# A helical minibinder against a DUF503 domain-containing protein

The starting design was a 90-residue minibinder that laid its first and third helices against strands and adjoining loops of the target, a DUF503 domain-containing protein from unclassified Candidatus Aminicenantes. All structures and binding outcomes described here were computed predictions, and none was measured experimentally.

Target sequence: MVIGLLALEIFLPYSQSLKDKRKVLNTLRDRVHSRFNAAFAELDYQDKWQRSRIGIVTLNSQKGVVDQVLQKICRDVEENLEGEIILSEFHYF

Starting binder sequence: SVEELFYALLHNLLDAVLDYGGAKRRLAKAEASGAADDKVEKAQGEVAKGKKEVKKNYKKVQKALKENPNHPSTPLVKQRADRLMQYANQ

Computed backbone of the complex, before any changes:
């Protein structure tokens, strides 16, 4: 059993309120949930308009499958986020 | 580790970029509302200070990249720092 965590710190240059950020994060969550077998949560900066730390978690019997899924999610976020990924961390347990 | 250094430096640069953006927004709001000259001048000072902090933190990232030219993360960290500077200069 392998559990994978993708932690992303993101910058949202066009967000002007917590409401704007919630819209961005909700869109991202819904997209991840619809396309991947993964859980999504905001891990830090809940009170900040233009930054967030998000965690995305999946599991599988094989590390290669976990890594492939997390790499695809990271690329999908990078291509579809109205903002920038500042830091991406991949952790396997 | 070098990874932890890169993370810390990008985090500090992001903080500076966000502070600078906030200062620019406060200046724009003061100007649009017709605030008193001393309030506008104070906001202008905050913008200038924020710009200096962004430049200082970007130089710290550049130094770390120079000291670690062959690290696997160096190209990505450079790209991310340069993108932050692009946002800061808007």
């Amino acid at each position: 059993m392998v559990i994978g965590l993708l932690a992303l710190e993101i910058f949202l240059p066009y967000s002007q309120s917590l409401k704007d950020k919630r819209k961005v994060l909700n869109t991202l969550r819904d997209r991840v949930h619809s396309r991947f077998n993964a859980a999504f949560a905001e891990l830090d900066y809940q009170d900040k308009w233009q930054r967030s730390r998000i965690g995305i978690v999946t599991l599988n019997s094989q590390k290669g499958v976990v890594d492939q899924v997390l790499q695809k999610i990271c690329r999908d976020v990078e291509e579809n986020l109205e903002g920038e990924i500042i830091l991406s961390e991949f952790h396997y347990f | 580790s070098v990874e932890e250094l890169f993370y810390a430096l990008l985090h500090n640069l992001l903080d500076a970029v966000l502070d600078y953006g906030g200062a620019k927004r406060r200046l724009a709001k003061a100007e649009a509302s017709g605030a008193a000259d001393d309030k506008v001048e104070k906001a202008q000072g905050e913008v200038a200070k924020g710009k200096k902090e962004v430049k200082k933190n970007y130089k710290k990232v550049q130094k770390a990249l120079k000291e670690n030219p062959n690290h696997p993360s160096t190209p990505l960290v450079k790209q991310r720092a340069d993108r932050l500077m692009q946002y800061a200069n808007q």

On binder helix 1, Tyr7 rested on target Leu87, and His11 hydrogen-bonded to target Glu9, Tyr45 and Arg51. Binder Leu14 and Leu18 lay against target Phe11 and Arg51, and Asp15 formed a salt bridge with that arginine. On binder helix 3, Arg80, Arg83, Leu84 and Tyr87 met the target strand running from Glu84 to Ser88, with Leu84 and Tyr87 also reaching target Phe11.

## The target's Phe11 patch and binder helix 3

The first round changed binder Leu14, which touched target Phe11 and Arg51, to Trp. The change neither helped nor hurt predicted binding, and the starting design remained the current lead. The indole added contacts with target Glu9, Ile10 and Ile86, while binder His11 gained one with target Leu87. The site apparently had room for a larger side chain without rewarding the extra contact.

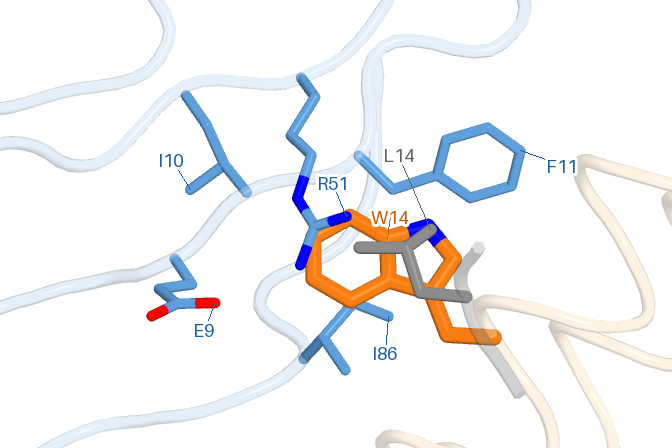
Binder Leu14 to Trp, with the old side chain in gray, the new one in orange, and target Glu9, Ile10, Phe11, Arg51 and Ile86 in blue. Here and below, any dashes link polar atoms that lie close in one sampled model; a bond that most other predictions lack is treated as absent in the text.

Binder Arg80 on helix 3 lay along target Ile85 and Ile86, hydrogen-bonding to their backbone and to Ser88. Once Arg80 to Val was introduced, the predicted interaction weakened, so Arg was retained. The variant could not be placed reliably on the target. Valine's short side chain cannot donate hydrogen bonds, which probably accounted for the loss.

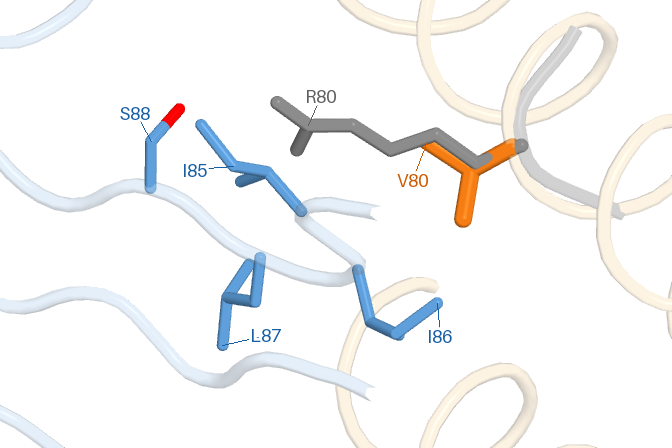
Binder Arg80 to Val, overlaid on the earlier design's pose, with target Ile85, Ile86, Leu87 and Ser88.

Farther along helix 3, binder Tyr87 touched target Phe11, Pro13 and Glu84 and hydrogen-bonded to the glutamate. With the current lead as the baseline, Tyr87 to Met lowered predicted affinity and was set aside. No dependable bound arrangement emerged. Methionine offers neither a flat ring nor a hydrogen-bond donor, and either omission may have mattered.

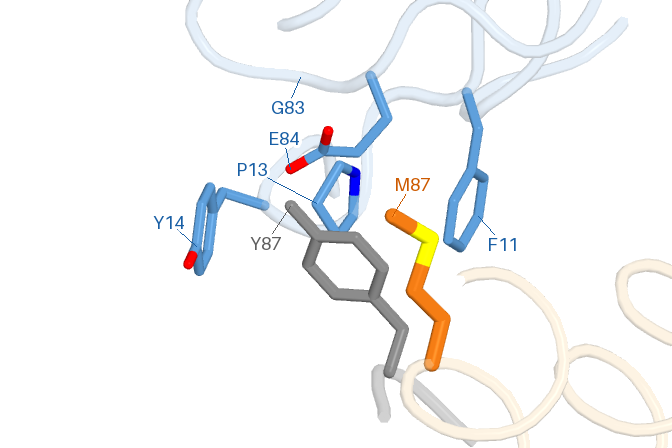
Binder Tyr87 to Met near target Phe11, Pro13, Tyr14 and Glu84.

The same binder Tyr87, seated against target Phe11, Pro13 and Glu84, was next changed to His. In silico, affinity improved, and this variant became the current lead. Histidine preserved those contacts and the hydrogen bond, while binder Arg83 gained a salt bridge with target Glu78. The smaller ring may have let helix 3 settle more favorably against the target's acidic residues.

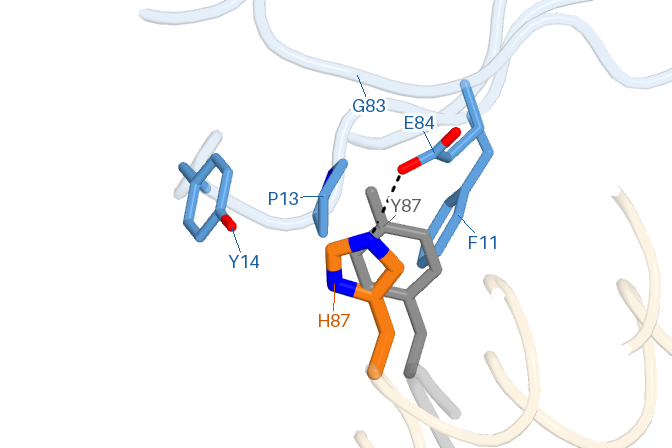
Binder Tyr87 to His near target Phe11, Pro13, Tyr14 and Glu84.

Binder Arg83 now paired with both target Glu78 and Glu84. Arg83 to Lys made no appreciable difference to computed binding and was not adopted. Lysine touched Glu84 without either salt bridge, and binder Arg25 gained a hydrogen bond to target Gln50. A positive charge near the glutamates may have been sufficient, even without close pairing.

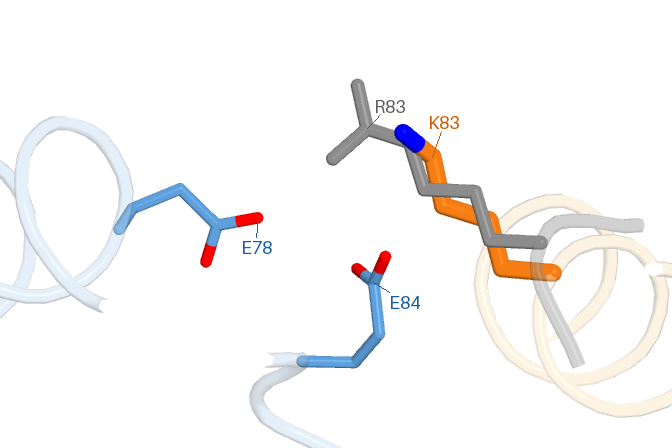
Binder Arg83 to Lys beside target Glu78 and Glu84.

## The nonpolar center and the target strand at Ile85

On helix 1, binder Leu18 contacted target Phe11, Gln50 and Arg51. After Leu18 to Phe, the modelled interaction weakened, and the change was dropped. The ring reached Phe11 and Arg51 but not Gln50. Binder Leu10 and His11 replaced Tyr7 against target Leu87, binder Leu14 left target Phe11, and binder Arg80 lost its hydrogen bond to the target Ile86 backbone. These scattered shifts suggested that the bulky ring had displaced the binder.

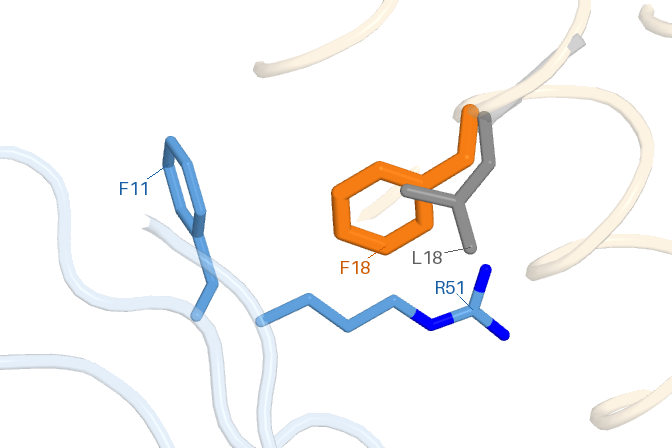
Binder Leu18 to Phe with target Phe11 and Arg51, the old binder overlaid on the new pose.

Binder Leu84 on helix 3 sat against target Phe11 and Ile86. Relative to the current lead, Leu84 to Trp lowered predicted affinity sharply, and Leu stayed. The variant's position on the target was uncertain. An indole was probably too large for the space at this central, nonpolar site.

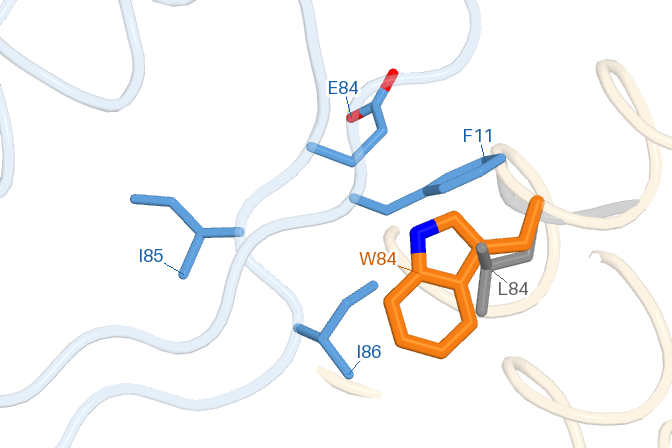
Binder Leu84 to Trp, overlaid on the earlier design's pose, with target Phe11, Glu84, Ile85 and Ile86.

Binder Arg80, hydrogen-bonded to the backbone of target Ile85 and Ile86, was then changed to Ser. Computed affinity fell far below that of the current lead, which was kept. No well-defined complex was obtained. Although serine can form hydrogen bonds, it was likely too short to reach the strand or cover the isoleucines.

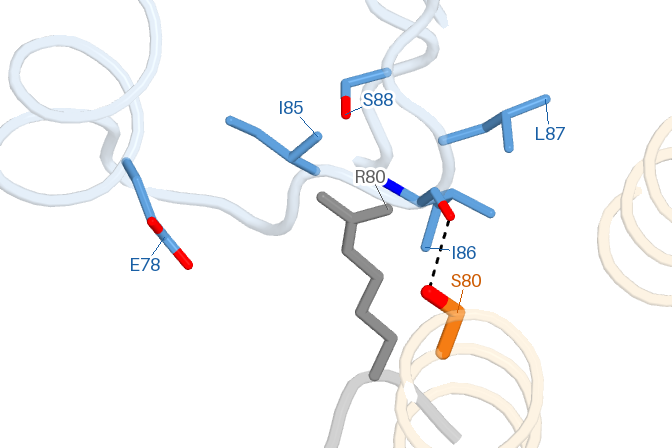
Binder Arg80 to Ser near target Glu78 and Ile85 through Ser88.

Binding was next evaluated for binder Leu18 to Ile, at the position touching target Phe11, Gln50 and Arg51. The change helped predicted binding and joined His87 in the current lead. Isoleucine contacted Phe11 and Gln50 and gained no new partner, so the contacts did not explain the improvement. Its different branching may simply have fitted the surface better.

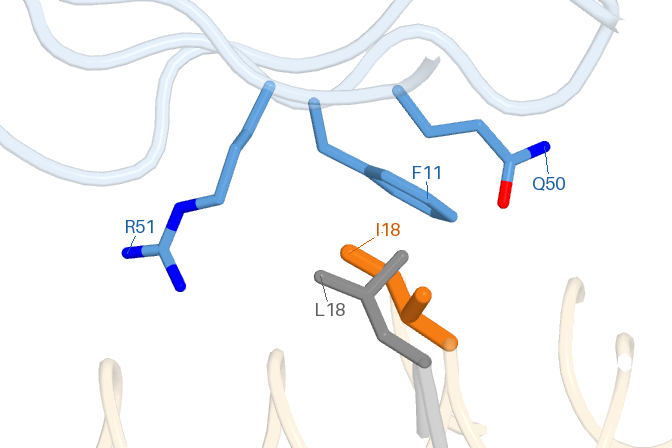
Binder Leu18 to Ile with target Phe11, Gln50 and Arg51.

Binder Arg80 still ran along target Ile85 and Ile86 and bonded to their backbone. Once Arg80 to Leu was introduced, the predicted interaction weakened greatly, and the change was discarded. The variant had no trustworthy placement. Leucine can mimic the nonpolar stem of arginine, so the result pointed to a need for the charged, hydrogen-bonding tip.

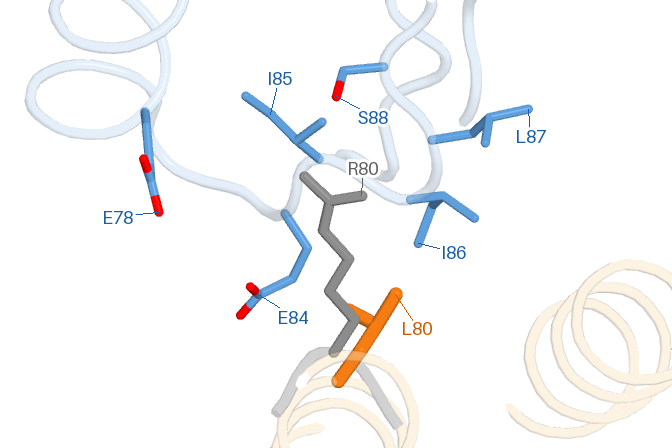
Binder Arg80 to Leu near target Glu78 and Glu84 through Ser88.

## The surroundings of target Glu84 and the start of helix 1

Binder Arg83 leaned on target Glu84 and formed a salt bridge with it. Against the current lead, Arg83 to Tyr lowered expected affinity by a wide margin and was not kept. Tyrosine touched target Phe11, Pro13, Gly83 and Glu84. Binder His87 lost its hold on Glu84 and met target Tyr14, while binder Val17 left target Phe11. The added packing apparently could not repay the loss of both polar links to Glu84.

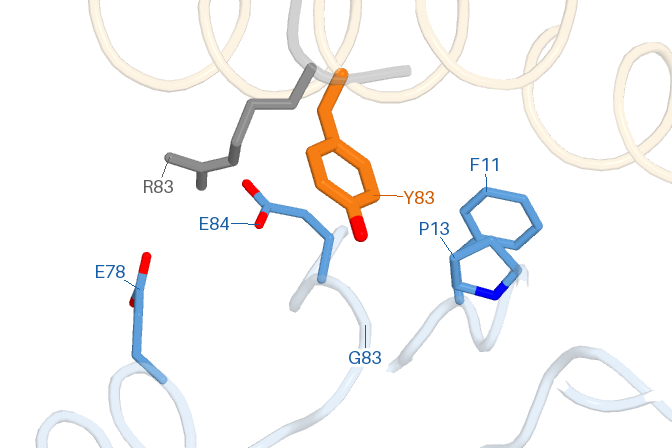
Binder Arg83 to Tyr with target Phe11, Pro13, Glu78, Gly83 and Glu84.

Binder Leu5, early in helix 1 and without any consistent target contact, was changed to Ala. In silico, affinity was on par with the current lead, so Leu was retained. Alanine likewise made no lasting contact, although binder His11 gained a hydrogen bond to target Arg51. The position probably lay too far from the interface to matter much.

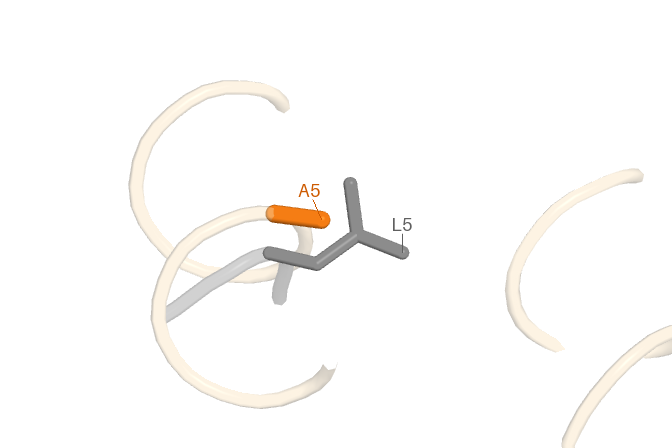
Binder Leu5 to Ala, with no target residue near enough to be drawn.

The following round changed binder Arg83, the salt-bridge partner of target Glu84, to Glu. This hurt predicted binding severely, and Arg stayed. The new carboxylate sat close to that of Glu84, making repulsion the likely cause. Binder Arg80 paired with target Glu78 and lost its bond to the target Ile86 backbone, while binder His11 switched its hydrogen bond from target Glu9 to Arg51.

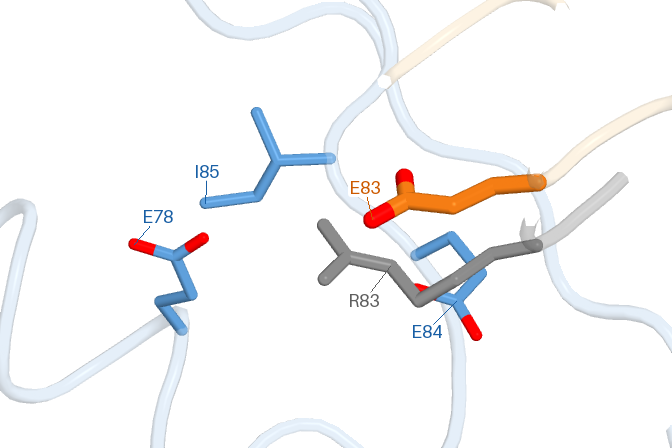
Binder Arg83 to Glu near target Glu78, Glu84 and Ile85.

Binder His87 lay against target Phe11, Pro13 and Glu84, with a hydrogen bond to the last. With His87 to Phe in place, the modelled interaction weakened, and His was retained. Phenylalanine touched the same residues but could not form the hydrogen bond, and binder Arg83 no longer rested on Glu84. The ring's polar edge therefore seemed to contribute.

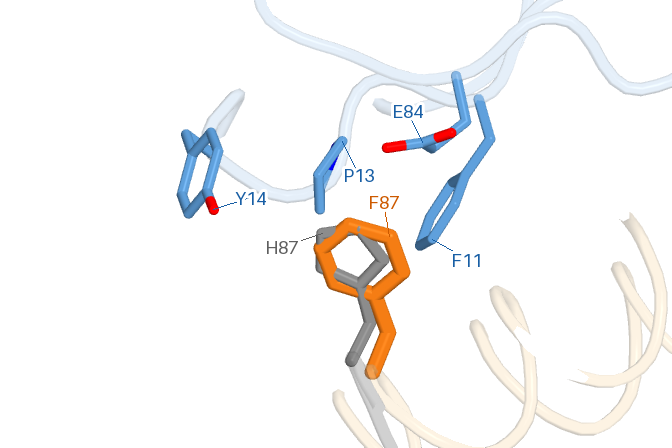
Binder His87 to Phe with target Phe11, Pro13, Tyr14 and Glu84.

## Across the interface from target Glu89 to Arg51

Binder Tyr7 on helix 1 had target Leu87 as its only partner. With the current lead as the baseline, Tyr7 to Lys raised predicted affinity and was carried forward with Ile18 and His87. Lysine kept the Leu87 contact and added a salt bridge to target Glu89, while binder Arg80 also came against Leu87. Lysine plausibly suited both neighbors, offering a hydrocarbon stem to the leucine and an amine to the glutamate.

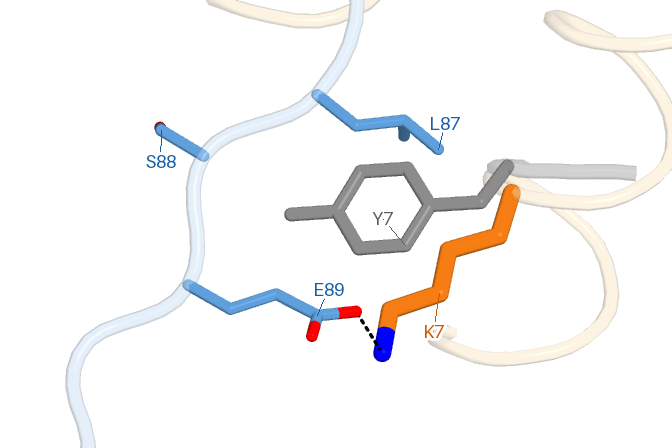
Binder Tyr7 to Lys beside target Leu87, Ser88 and Glu89.

Binder Arg80, now spanning target Ile85 to Leu87 and hydrogen-bonded to the Ile85 backbone and Ser88, was changed to Met. Computed affinity declined steeply, and the current lead stood. Methionine touched only target Ile86. Binder His11 traded target Glu9 for Arg51, and binder His87 lost its packing against target Glu84. Even a long, flexible side chain appeared inadequate without arginine's polar end.

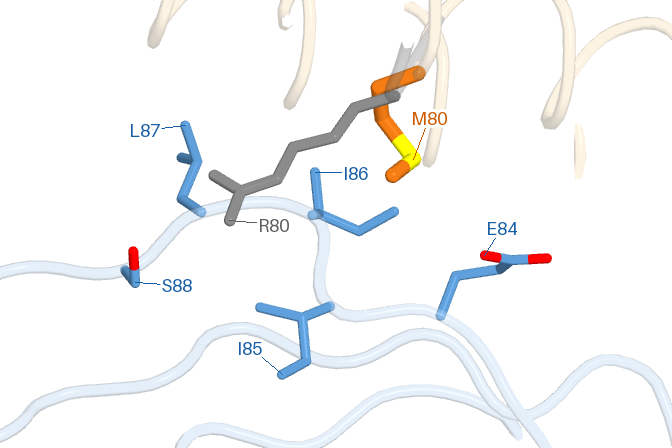
Binder Arg80 to Met near target Glu84 through Ser88.

Binder Leu14 on helix 1 contacted target Phe11, Arg51 and Ile86 at this stage. Binding was evaluated for Leu14 to Met, which was predicted to hurt it and was not adopted. Methionine kept Phe11 and Ile86 but lost Arg51. Both Leu and the tolerated Trp had touched that arginine, so the slimmer, more flexible chain may have filled the site less well.

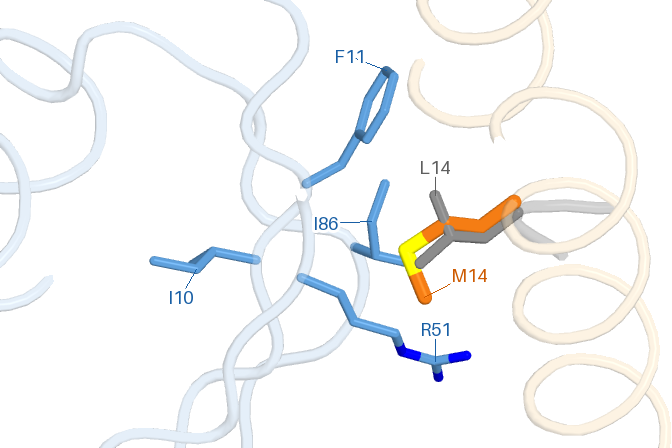
Binder Leu14 to Met with target Ile10, Phe11, Arg51 and Ile86.

Binder His87, still touching target Phe11 and Pro13 and bonded to Glu84, was returned to Tyr. The predicted interaction weakened, in agreement with the earlier comparison of these residues, and His stayed. Tyrosine kept the same partners and the hydrogen bond and also reached target Tyr14. Lost contacts thus could not explain the result, which may have reflected a better fit for the smaller ring.

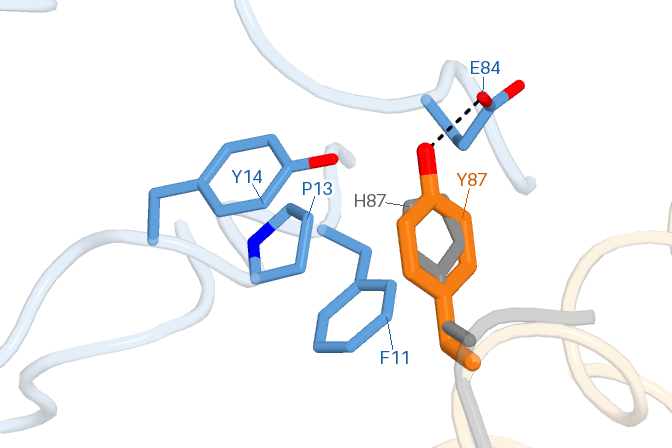
Binder His87 to Tyr with target Phe11, Pro13, Tyr14 and Glu84.

In the current lead, binder Ile18 lay against target Phe11 and Arg51. From that baseline, Ile18 to Asp lowered predicted affinity and was set aside. Aspartate formed a salt bridge with target Lys48 and still touched Arg51, but it left Phe11. Hydrogen bonds from binder Arg80 to target Ser88 and from binder His87 to target Glu84 also disappeared. The new charge pair probably did not offset these losses.

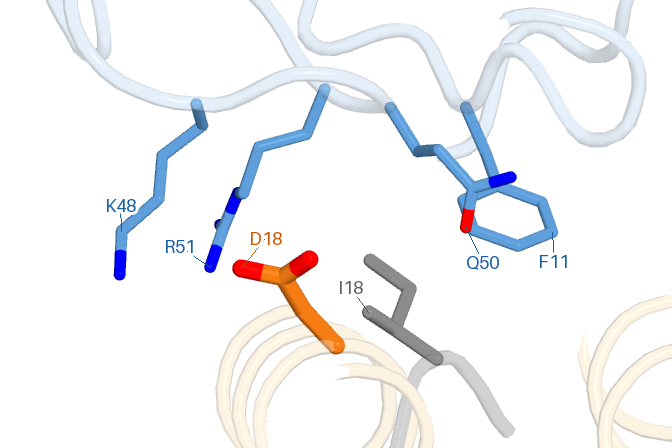
Binder Ile18 to Asp near target Phe11, Lys48, Gln50 and Arg51.

## The interface as a whole

The best design combined Tyr7 to Lys, Leu18 to Ile and Tyr87 to His. Its predicted binding was far better than that of the starting design, and its interface was modelled with confidence.

Final binder sequence: SVEELFKALLHNLLDAVIDYGGAKRRLAKAEASGAADDKVEKAQGEVAKGKKEVKKNYKKVQKALKENPNHPSTPLVKQRADRLMQHANQ

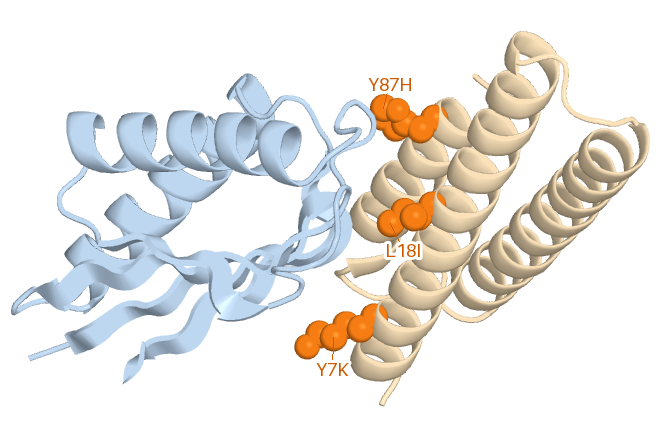
The final complex, with the target in pale blue, the binder in pale orange, and the side chains that differ from the start as orange spheres.

The predictions favored a compact nonpolar cluster around target Phe11 and Ile86, supplied by binder Leu14, Val17, Ile18 and Leu84. Shape seemed to matter more than added contact. Binder position 18 did best with Ile and fared worse with Phe or Asp, position 14 accepted Trp but lost ground with Met, and Trp at position 84 was strongly disfavored.

On binder helix 3, the predictions favored Arg80, whose long side chain hydrogen-bonded to the target strand, over Val, Ser, Leu and Met. Binder position 83 called for a positive charge, Arg or Lys, near target Glu78 and Glu84, and both Tyr and Glu were costly there. At binder position 87, the small hydrogen-bonding ring of His was preferred to Tyr, Phe or Met.

At the rim, the predictions favored binder Lys7, which engaged both target Leu87 and Glu89. Binder His11, Asp15 and Arg25 made polar contacts with target Glu9, Arg51 and Gln50, respectively, but were never varied. Overall, the modelled interface favored designs that kept Arg80, did not crowd the nonpolar center, and placed no negative charge beside target Glu84.